The starting design was an antibody Fv modelled against a mostly helical face of FlaI, a flagellar rod protein from Vibrionaceae.

Target sequence: MQALLSQLSDIDEQLLAVLYSESVDSDEMARLLDKRKQCLAEITVSSEKPGLAVWTEATARTKRLFILIKTQRDSAAAQVNQFKKGRKSVQLYKKFE

Starting design: VH: QVQLQESGAGLVKPSETLSLTCGVAGGSISRQLWSWIRQPPGKGLEWIGEINNSKVTIYNPSLKSRVTISVDTSKSQFSLKLSSVTAADTAVYYCARLERPRSFYFLFAYWGQGTLVTVSS VL: DIQMTQSPSILSASVGDRVTITCRASQSISSYLAWYQQKPGKAPTLVIYDAKKLQSGVPSRFSGTESGTEFTLTISSLQPDDFATYYCQQYLDLPWTFGQGTKLEIK

This is the structural model for those sequences.
């Protein structure tokens, strides 16, 4: 359990670093979000429960990350509308939608 | 050494928009969050919201419908607009910066001197 | 929202006294608690962060404790410069919230 909670915290630190960069690396964000989903799945099926204090922290981090990610998605959607006039591939859309 | 200073009109009429600017001088830190906090006379402190250099905002839900925070990196300034003001919005307004955000905990380590804004007819 | 409740609202003390100000969180906030000092007409200044850590430049007579959801700020030997209003603030979860303040006055 402690190893999984430490892994979740490390993923969340890396997500925060990506989201505060001047130019958000969408591929790195998608990779970290997938790793986060896998880590949470392992925590959920574990017979050992996380401690209240650690899980309270994780819940608060999740709330903050969600706000930042949602804001980034809205900004990326606005940029893509500007580029629809014959510019970049729509693969970026699929990663954020 | 970071220095913050608020500026703007000290008197605003009811139903109008309160508008403040925070000038930032001295030093540059790679991960910066800029915040507005207010204090009604003789009362406690209320966090208004924050913005990063990527222009991502987070607002106090109690004010969200009336608040806009923006940043101008070329002028090293960030601003507050609070619409539809009433006498309840009379307060000292502080700008602040978080110091050393390296986990998910953020502190208001640097504060401006504060500026009183009075909402009155 | 996480509510922060301070006690007492007003504390009268003399120079040299040991004083303790209490702050209680409405839920677990781990150690994500700061203490600020504010003098009249001035901005707040950070005194304690992470519940127990002294900010740089703060005298060692200031200390913090935590027990569950209860936090204290203690001044071991009160000096004239310490008469001010003190606020706690939680920074675990949004929105960031402050206690209502404790005014420390000369007796």

All structures and binding effects here were computed and would need confirming by experiment. H: and L: mark the binder's heavy and light chains, and unprefixed residues belong to the target. Numbering is sequential along each chain.

In CDR-H3, H:F104 lay against D12, L16, R61, R64 and L65. R64 also met H:F106 and formed a salt bridge with H:E50, while H:L33 and H:N52 rested on Y20. The light chain covered E57, A60 and K63. Each step mutated the best design so far, called the template.

## Step 1: H:F106, L:L92 and L:L94

H:F106→I, L:L92→V and L:L94→Y were predicted to leave the binder about as potent at binding as the template. H:I106 still met R64, and L:V92 kept A60 but lost E57. L:Y94 traded a backbone hydrogen bond to K63 for packing against I67 and L68. The pose shifted, with gains and losses apparently balancing, and the template was kept.

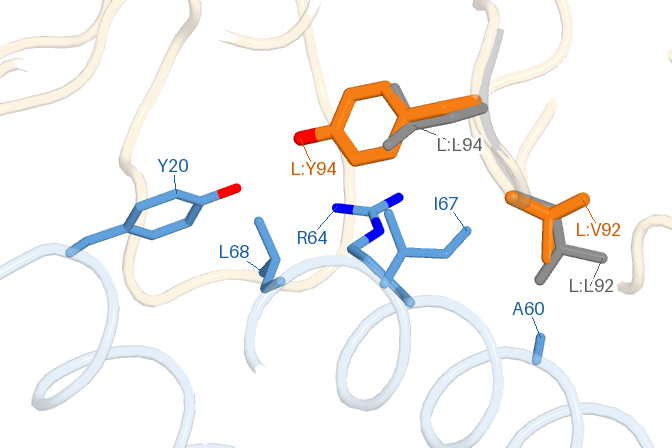
L:L94→Y and L:L92→V near A60, I67 and L68, with the old binder laid onto the new pose (old side chains gray, new ones orange, target residues blue). Dashes in these pictures mark polar contacts in a single prediction; the text counts only contacts that most of the models share.

## Step 2: H:R31, H:F104 and H:F106

Status of H:R31→L, H:F104→R and H:F106→Y: predicted affinity diminished versus the template. The variant could not be placed reliably. H:R31 had made no lasting contact, whereas both phenylalanines had touched R64. An arginine beside R61 and R64 could have been repelled, but its effect was not isolated.

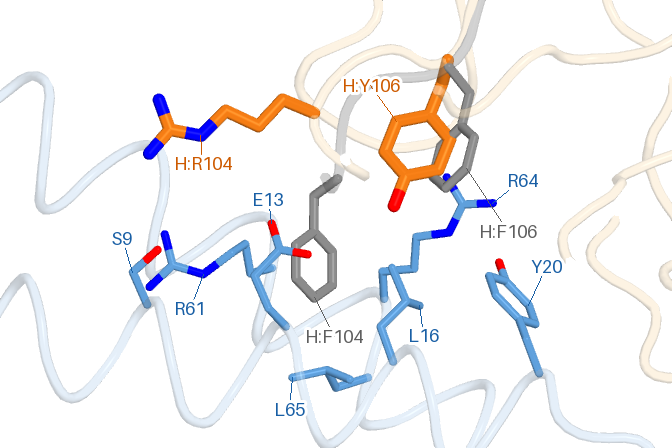
H:F104→R and H:F106→Y near L16, R61 and R64, with the variant laid onto the template's pose.

## Step 3: H:R102

Change: H:R102→K. Computed hold on the target: neither tighter nor looser. The arginine had only grazed E13, and the lysine found no steady partner. The swap preserved the charge at a seemingly peripheral position and was not adopted.

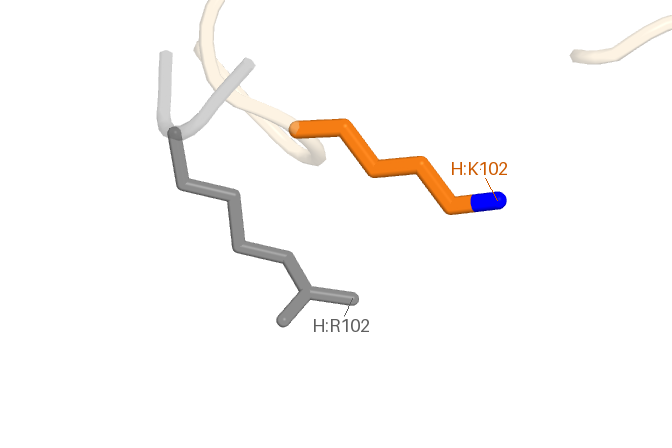
H:R102→K, with no target residue near enough to draw.

## Step 4: H:S54, L:S30 and L:D93

H:S54→N, L:S30→V and L:D93→S were predicted to make the binder far more potent at binding than the template. H:S54 had hydrogen-bonded to the backbone of S21; the longer asparagine bonded to that of Y20 and lay against the loop residues S21 and E22. L:V30 gave up a hydrogen bond to E57 and settled against A53 and T56, whose methyl groups suit a small hydrophobic partner. L:S93 lost the salt bridge to K63 and most of the contact with A60.

Nearby, H:N52 gained a hydrogen bond to the Y20 backbone, H:V56 met Y20, and L:Y32 took up hydrogen bonding to E57. No single mutation could be credited, and all three entered the new template.

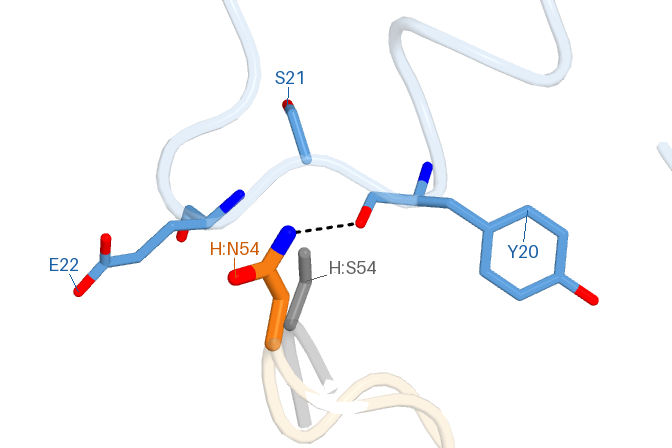
H:S54→N beside Y20, S21 and E22, with the old binder laid onto the new pose.

## Step 5: L:L94

Status of L:L94→V: predicted affinity retained from the template. The shorter valine lost I67 but kept R64 and the backbone hydrogen bond to K63, which uses no binder side-chain atoms. A new salt bridge between L:D1 and K63 may have offset the loss. The template kept its leucine.

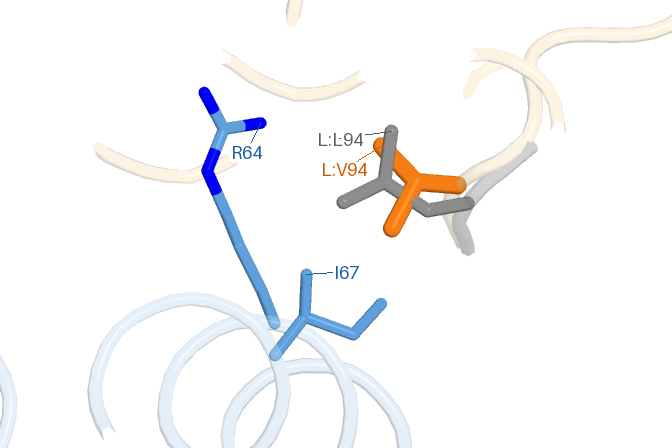
L:L94→V beside R64 and I67.

## Step 6: H:S103

Change: H:S103→P. Modelled hold on the target: tighter. Serine's hydrogen bond to E13 gave way to proline packing against the same residue. Proline restricts the backbone and may have steadied the loop carrying H:F104, while a hydrogen bond competing with water may have been worth little. This variant became the template.

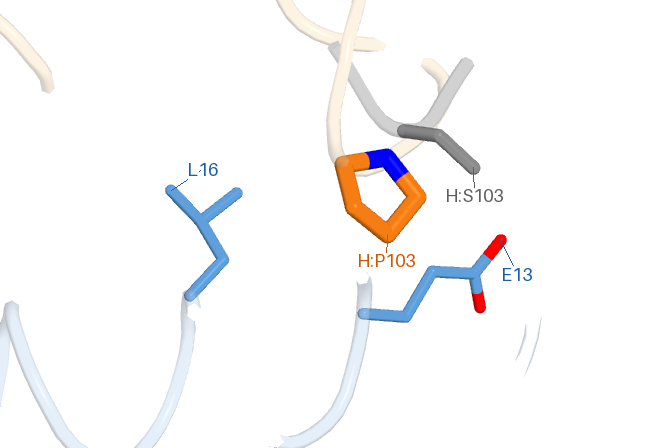
H:S103→P beside E13 and L16.

## Step 7: H:L33, H:F106 and L:S28

H:L33→P, H:F106→G and L:S28→A were expected to render the binder far less potent at binding than the template. H:P33 no longer reached Y20, H:G106 had no side chain to offer R64, and H:N52 lost its hydrogen bond to Y20. L:A28 skimmed T56 just as serine had. The heavy-chain mutations were therefore the likelier causes, though their shares could not be separated.

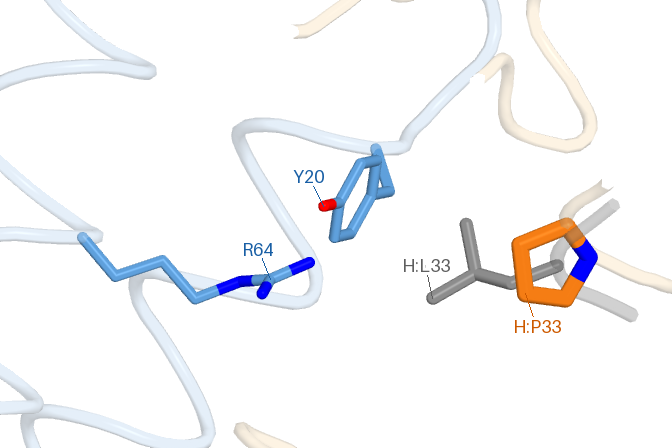
H:L33→P with Y20 and R64.

## Step 8: H:F104

Status of H:F104→Q: computed affinity diminished versus the template. The ring had sat among D12, E13, L16, R61, R64 and L65, and glutamine held none of them steadily. Packing of H:L33 and H:N52 against Y20 also disappeared. The two target leucines and the carbon stems of the charged residues probably formed a greasy pocket ill suited to a polar amide.

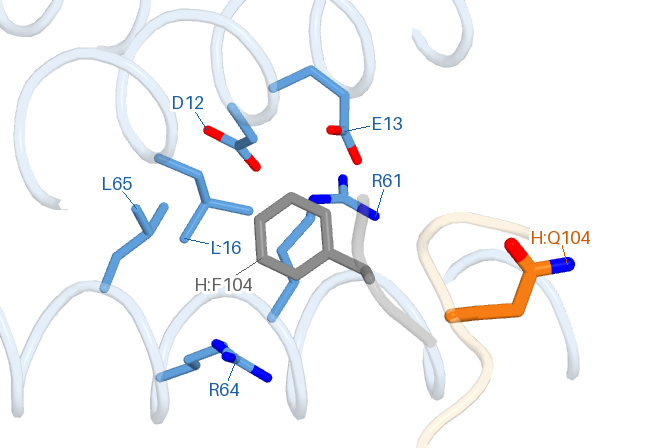
H:F104→Q among D12, E13, L16, R61, R64 and L65.

## Step 9: L:Y32

Change: L:Y32→N. Predicted hold on the target: much looser. Tyrosine had both lain against E57 and hydrogen-bonded to it, whereas asparagine scarcely reached it. New contact between L:V30 and E57 did not compensate. Asparagine can also donate hydrogen bonds, so the missing length and ring surface were the likely problem.

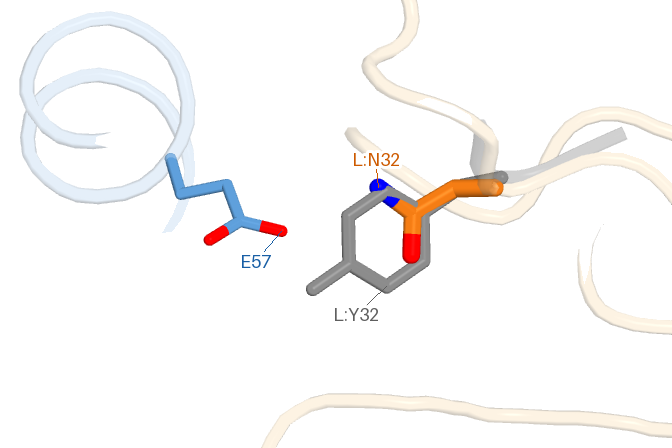
L:Y32→N beside E57.

## Step 10: H:I58, L:L92 and L:L94

H:I58→L, L:L92→S and L:L94→H were predicted to make binding far weaker than the template's. No dependable pose emerged. In the template, these residues had covered E57, A60, R64, I67 and L68 along a helical stretch. Making two of them polar may have undermined that packing, although the altered branching of H:L58 could also have contributed.

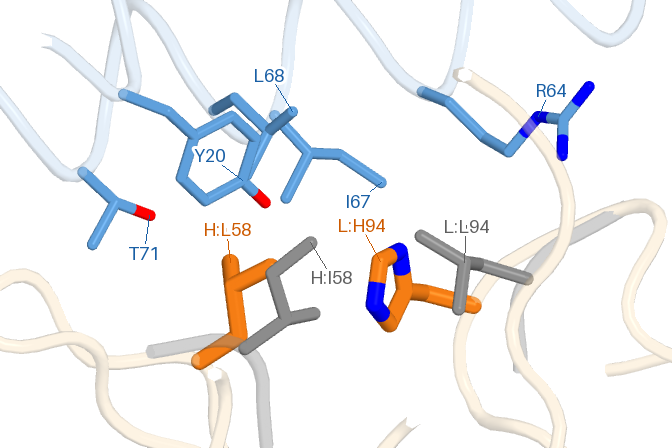
H:I58→L and L:L94→H near R64, I67 and L68.

## Step 11: H:I58, H:F106 and L:Y32

Status of H:I58→Y, H:F106→W and L:Y32→F: predicted affinity sharply diminished versus the template. The variant's placement was too uncertain to give contacts. Two larger side chains might have crowded R64, and L:F32 lacked the hydroxyl for bonding to E57. Neither explanation was tested alone.

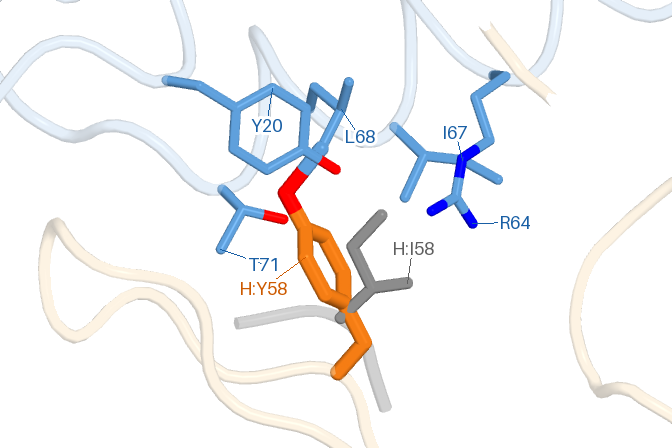
H:I58→Y near R64, I67, L68 and T71.

## Step 12: H:V56

Change: H:V56→L. Computed hold on the target: about the same. Leucine met T71 and Q72 instead of Y20. H:N52 and H:N54 lost their hydrogen bonds to Y20, but H:N54 bonded to the S21 backbone, H:R100 reached Y20 and L:V30 met E57. The exchange appeared even, and the template stood.

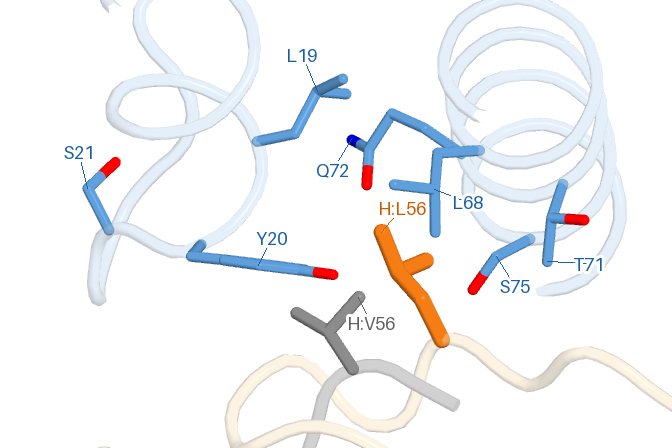
H:V56→L near Y20, S21, T71 and Q72.

## Step 13: L:V30

L:V30→I was expected to leave the binder about as potent at binding as the template. Isoleucine kept A53 and T56 and extended to E57. Valine apparently already covered the useful part of this patch, and it stayed in the template.

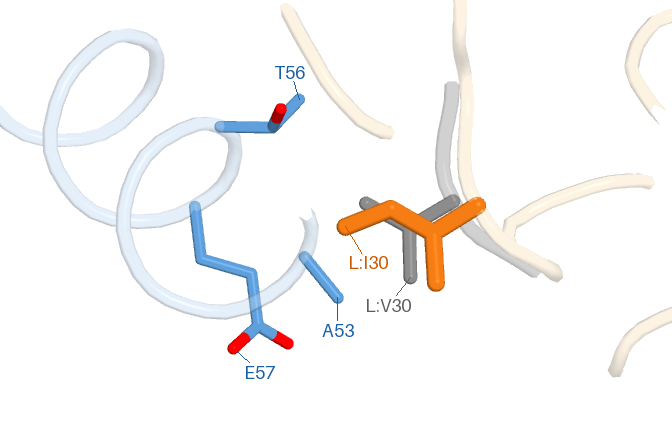
L:V30→I beside A53, T56 and E57.

## Step 14: L:L92

Status of L:L92→D: modelled affinity greatly diminished versus the template. Leucine had rested against E57 and A60, and the aspartate variant had no trustworthy pose. A carboxylate here would probably be repelled by E57 and be costly to bury against alanine. That reading fitted the earlier combinations, in which valine was tolerated and serine accompanied a large loss.

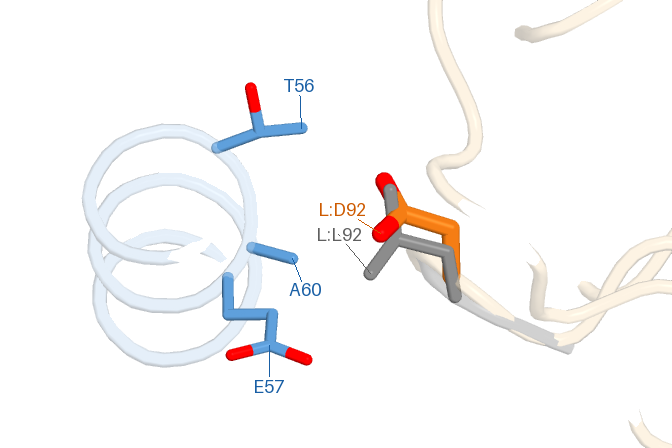
L:L92→D near T56, E57 and A60, with the variant laid onto the template's pose.

## Step 15: H:F104

Change: H:F104→Y. Predicted hold on the target: looser. Tyrosine hydrogen-bonded to the backbones of S9 and E13, and its own backbone bonded to R64. It still lay against E13, L16 and R61, but no longer against D12, R64 or L65. H:L33 also came away from Y20, and H:P103 from E13. Accommodating the hydroxyl seemingly displaced the ring, costing more in packing than the new bonds returned.

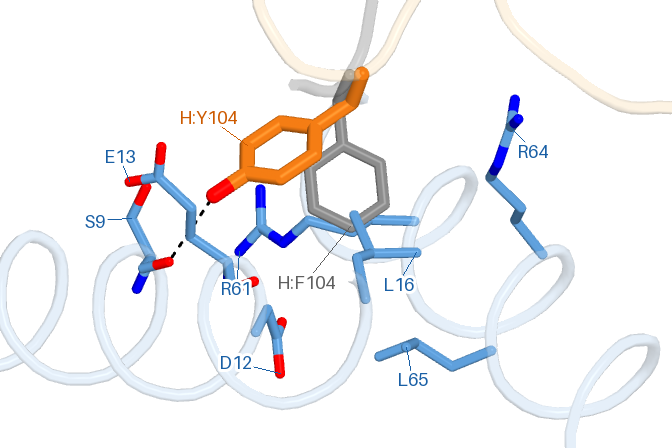
H:F104→Y among S9, E13, L16, R61, R64 and L65.

## Step 16: H:N52

H:N52→K was predicted to render the binder less potent at binding than the template. Lysine still touched Y20 but made no hydrogen bond to its backbone, and H:N54 lost contact with S21. The compact amide probably fitted this spot better than a long, charged side chain.

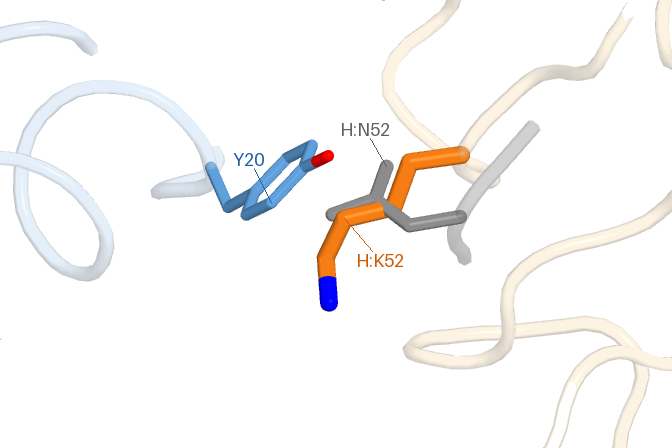
H:N52→K beside Y20.

## Step 17: H:F106

Status of H:F106→M: computed affinity diminished versus the template. Methionine only brushed R64, H:F104 stopped packing against that arginine, and H:I58 lost I67. New hydrogen bonds from H:E50 to Y20 and from the H:F104 backbone to R64 did not make up the difference. Since isoleucine had kept the R64 contact in the neutral combination of step 1, firm packing may have mattered more than aromaticity itself.

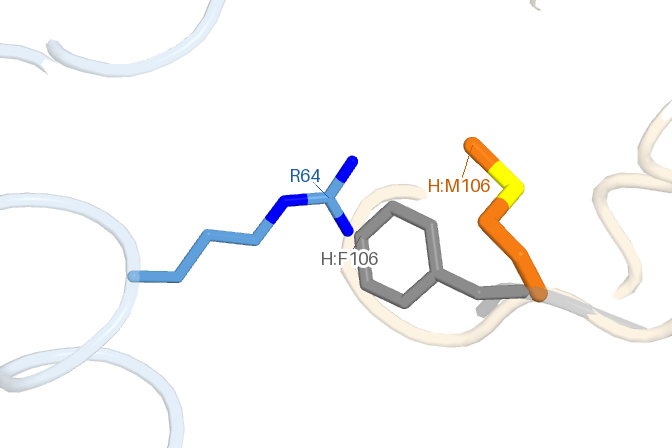
H:F106→M beside R64.

## The final design

The best design was the template from step 6, carrying H:S54→N, H:S103→P, L:S30→V and L:D93→S. It was predicted to bind far better than the start. Its interface was modelled with confidence, although framework residue H:K64 sat near the like-charged K70.

Final sequence: VH: QVQLQESGAGLVKPSETLSLTCGVAGGSISRQLWSWIRQPPGKGLEWIGEINNNKVTIYNPSLKSRVTISVDTSKSQFSLKLSSVTAADTAVYYCARLERPRPFYFLFAYWGQGTLVTVSS VL: DIQMTQSPSILSASVGDRVTITCRASQSIVSYLAWYQQKPGKAPTLVIYDAKKLQSGVPSRFSGTESGTEFTLTISSLQPDDFATYYCQQYLSLPWTFGQGTKLEIK

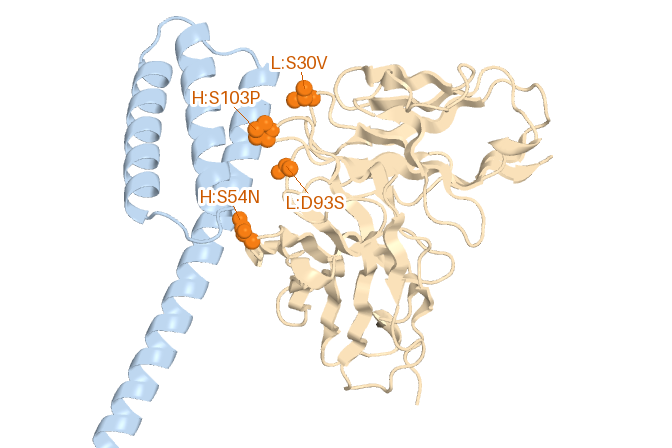
The whole final complex, with the target pale blue, the binder pale orange and side chains that differ from the start as orange spheres.

## What the target wants from a binder

At the centre, the predictions favored phenylalanine at H:104, in the pocket lined by L16, R61, R64 and L65; even tyrosine fell short. Proline was preferred to serine at H:103. R64, paired with H:E50, appeared to need a firmly packed hydrophobic side chain at H:106, with phenylalanine the best supported.

Around Y20, the favored arrangement had asparagines at H:52 and H:54 bonding to the target backbone, with leucine at H:33 alongside. Around E57, it had tyrosine at L:32, an aliphatic residue at L:92, and valine or isoleucine at L:30. H:I58 covered R64, I67 and L68 but was never varied alone. H:56, H:102 and L:94 tolerated conservative swaps.

The predictions argued against polar groups at H:104, negative charge at L:92, lysine at H:52, methionine at H:106 and a short side chain at L:32. Despite the many charges on this face of FlaI, they generally favored close nonpolar packing, supported by hydrogen bonds to E57 and the backbone of Y20.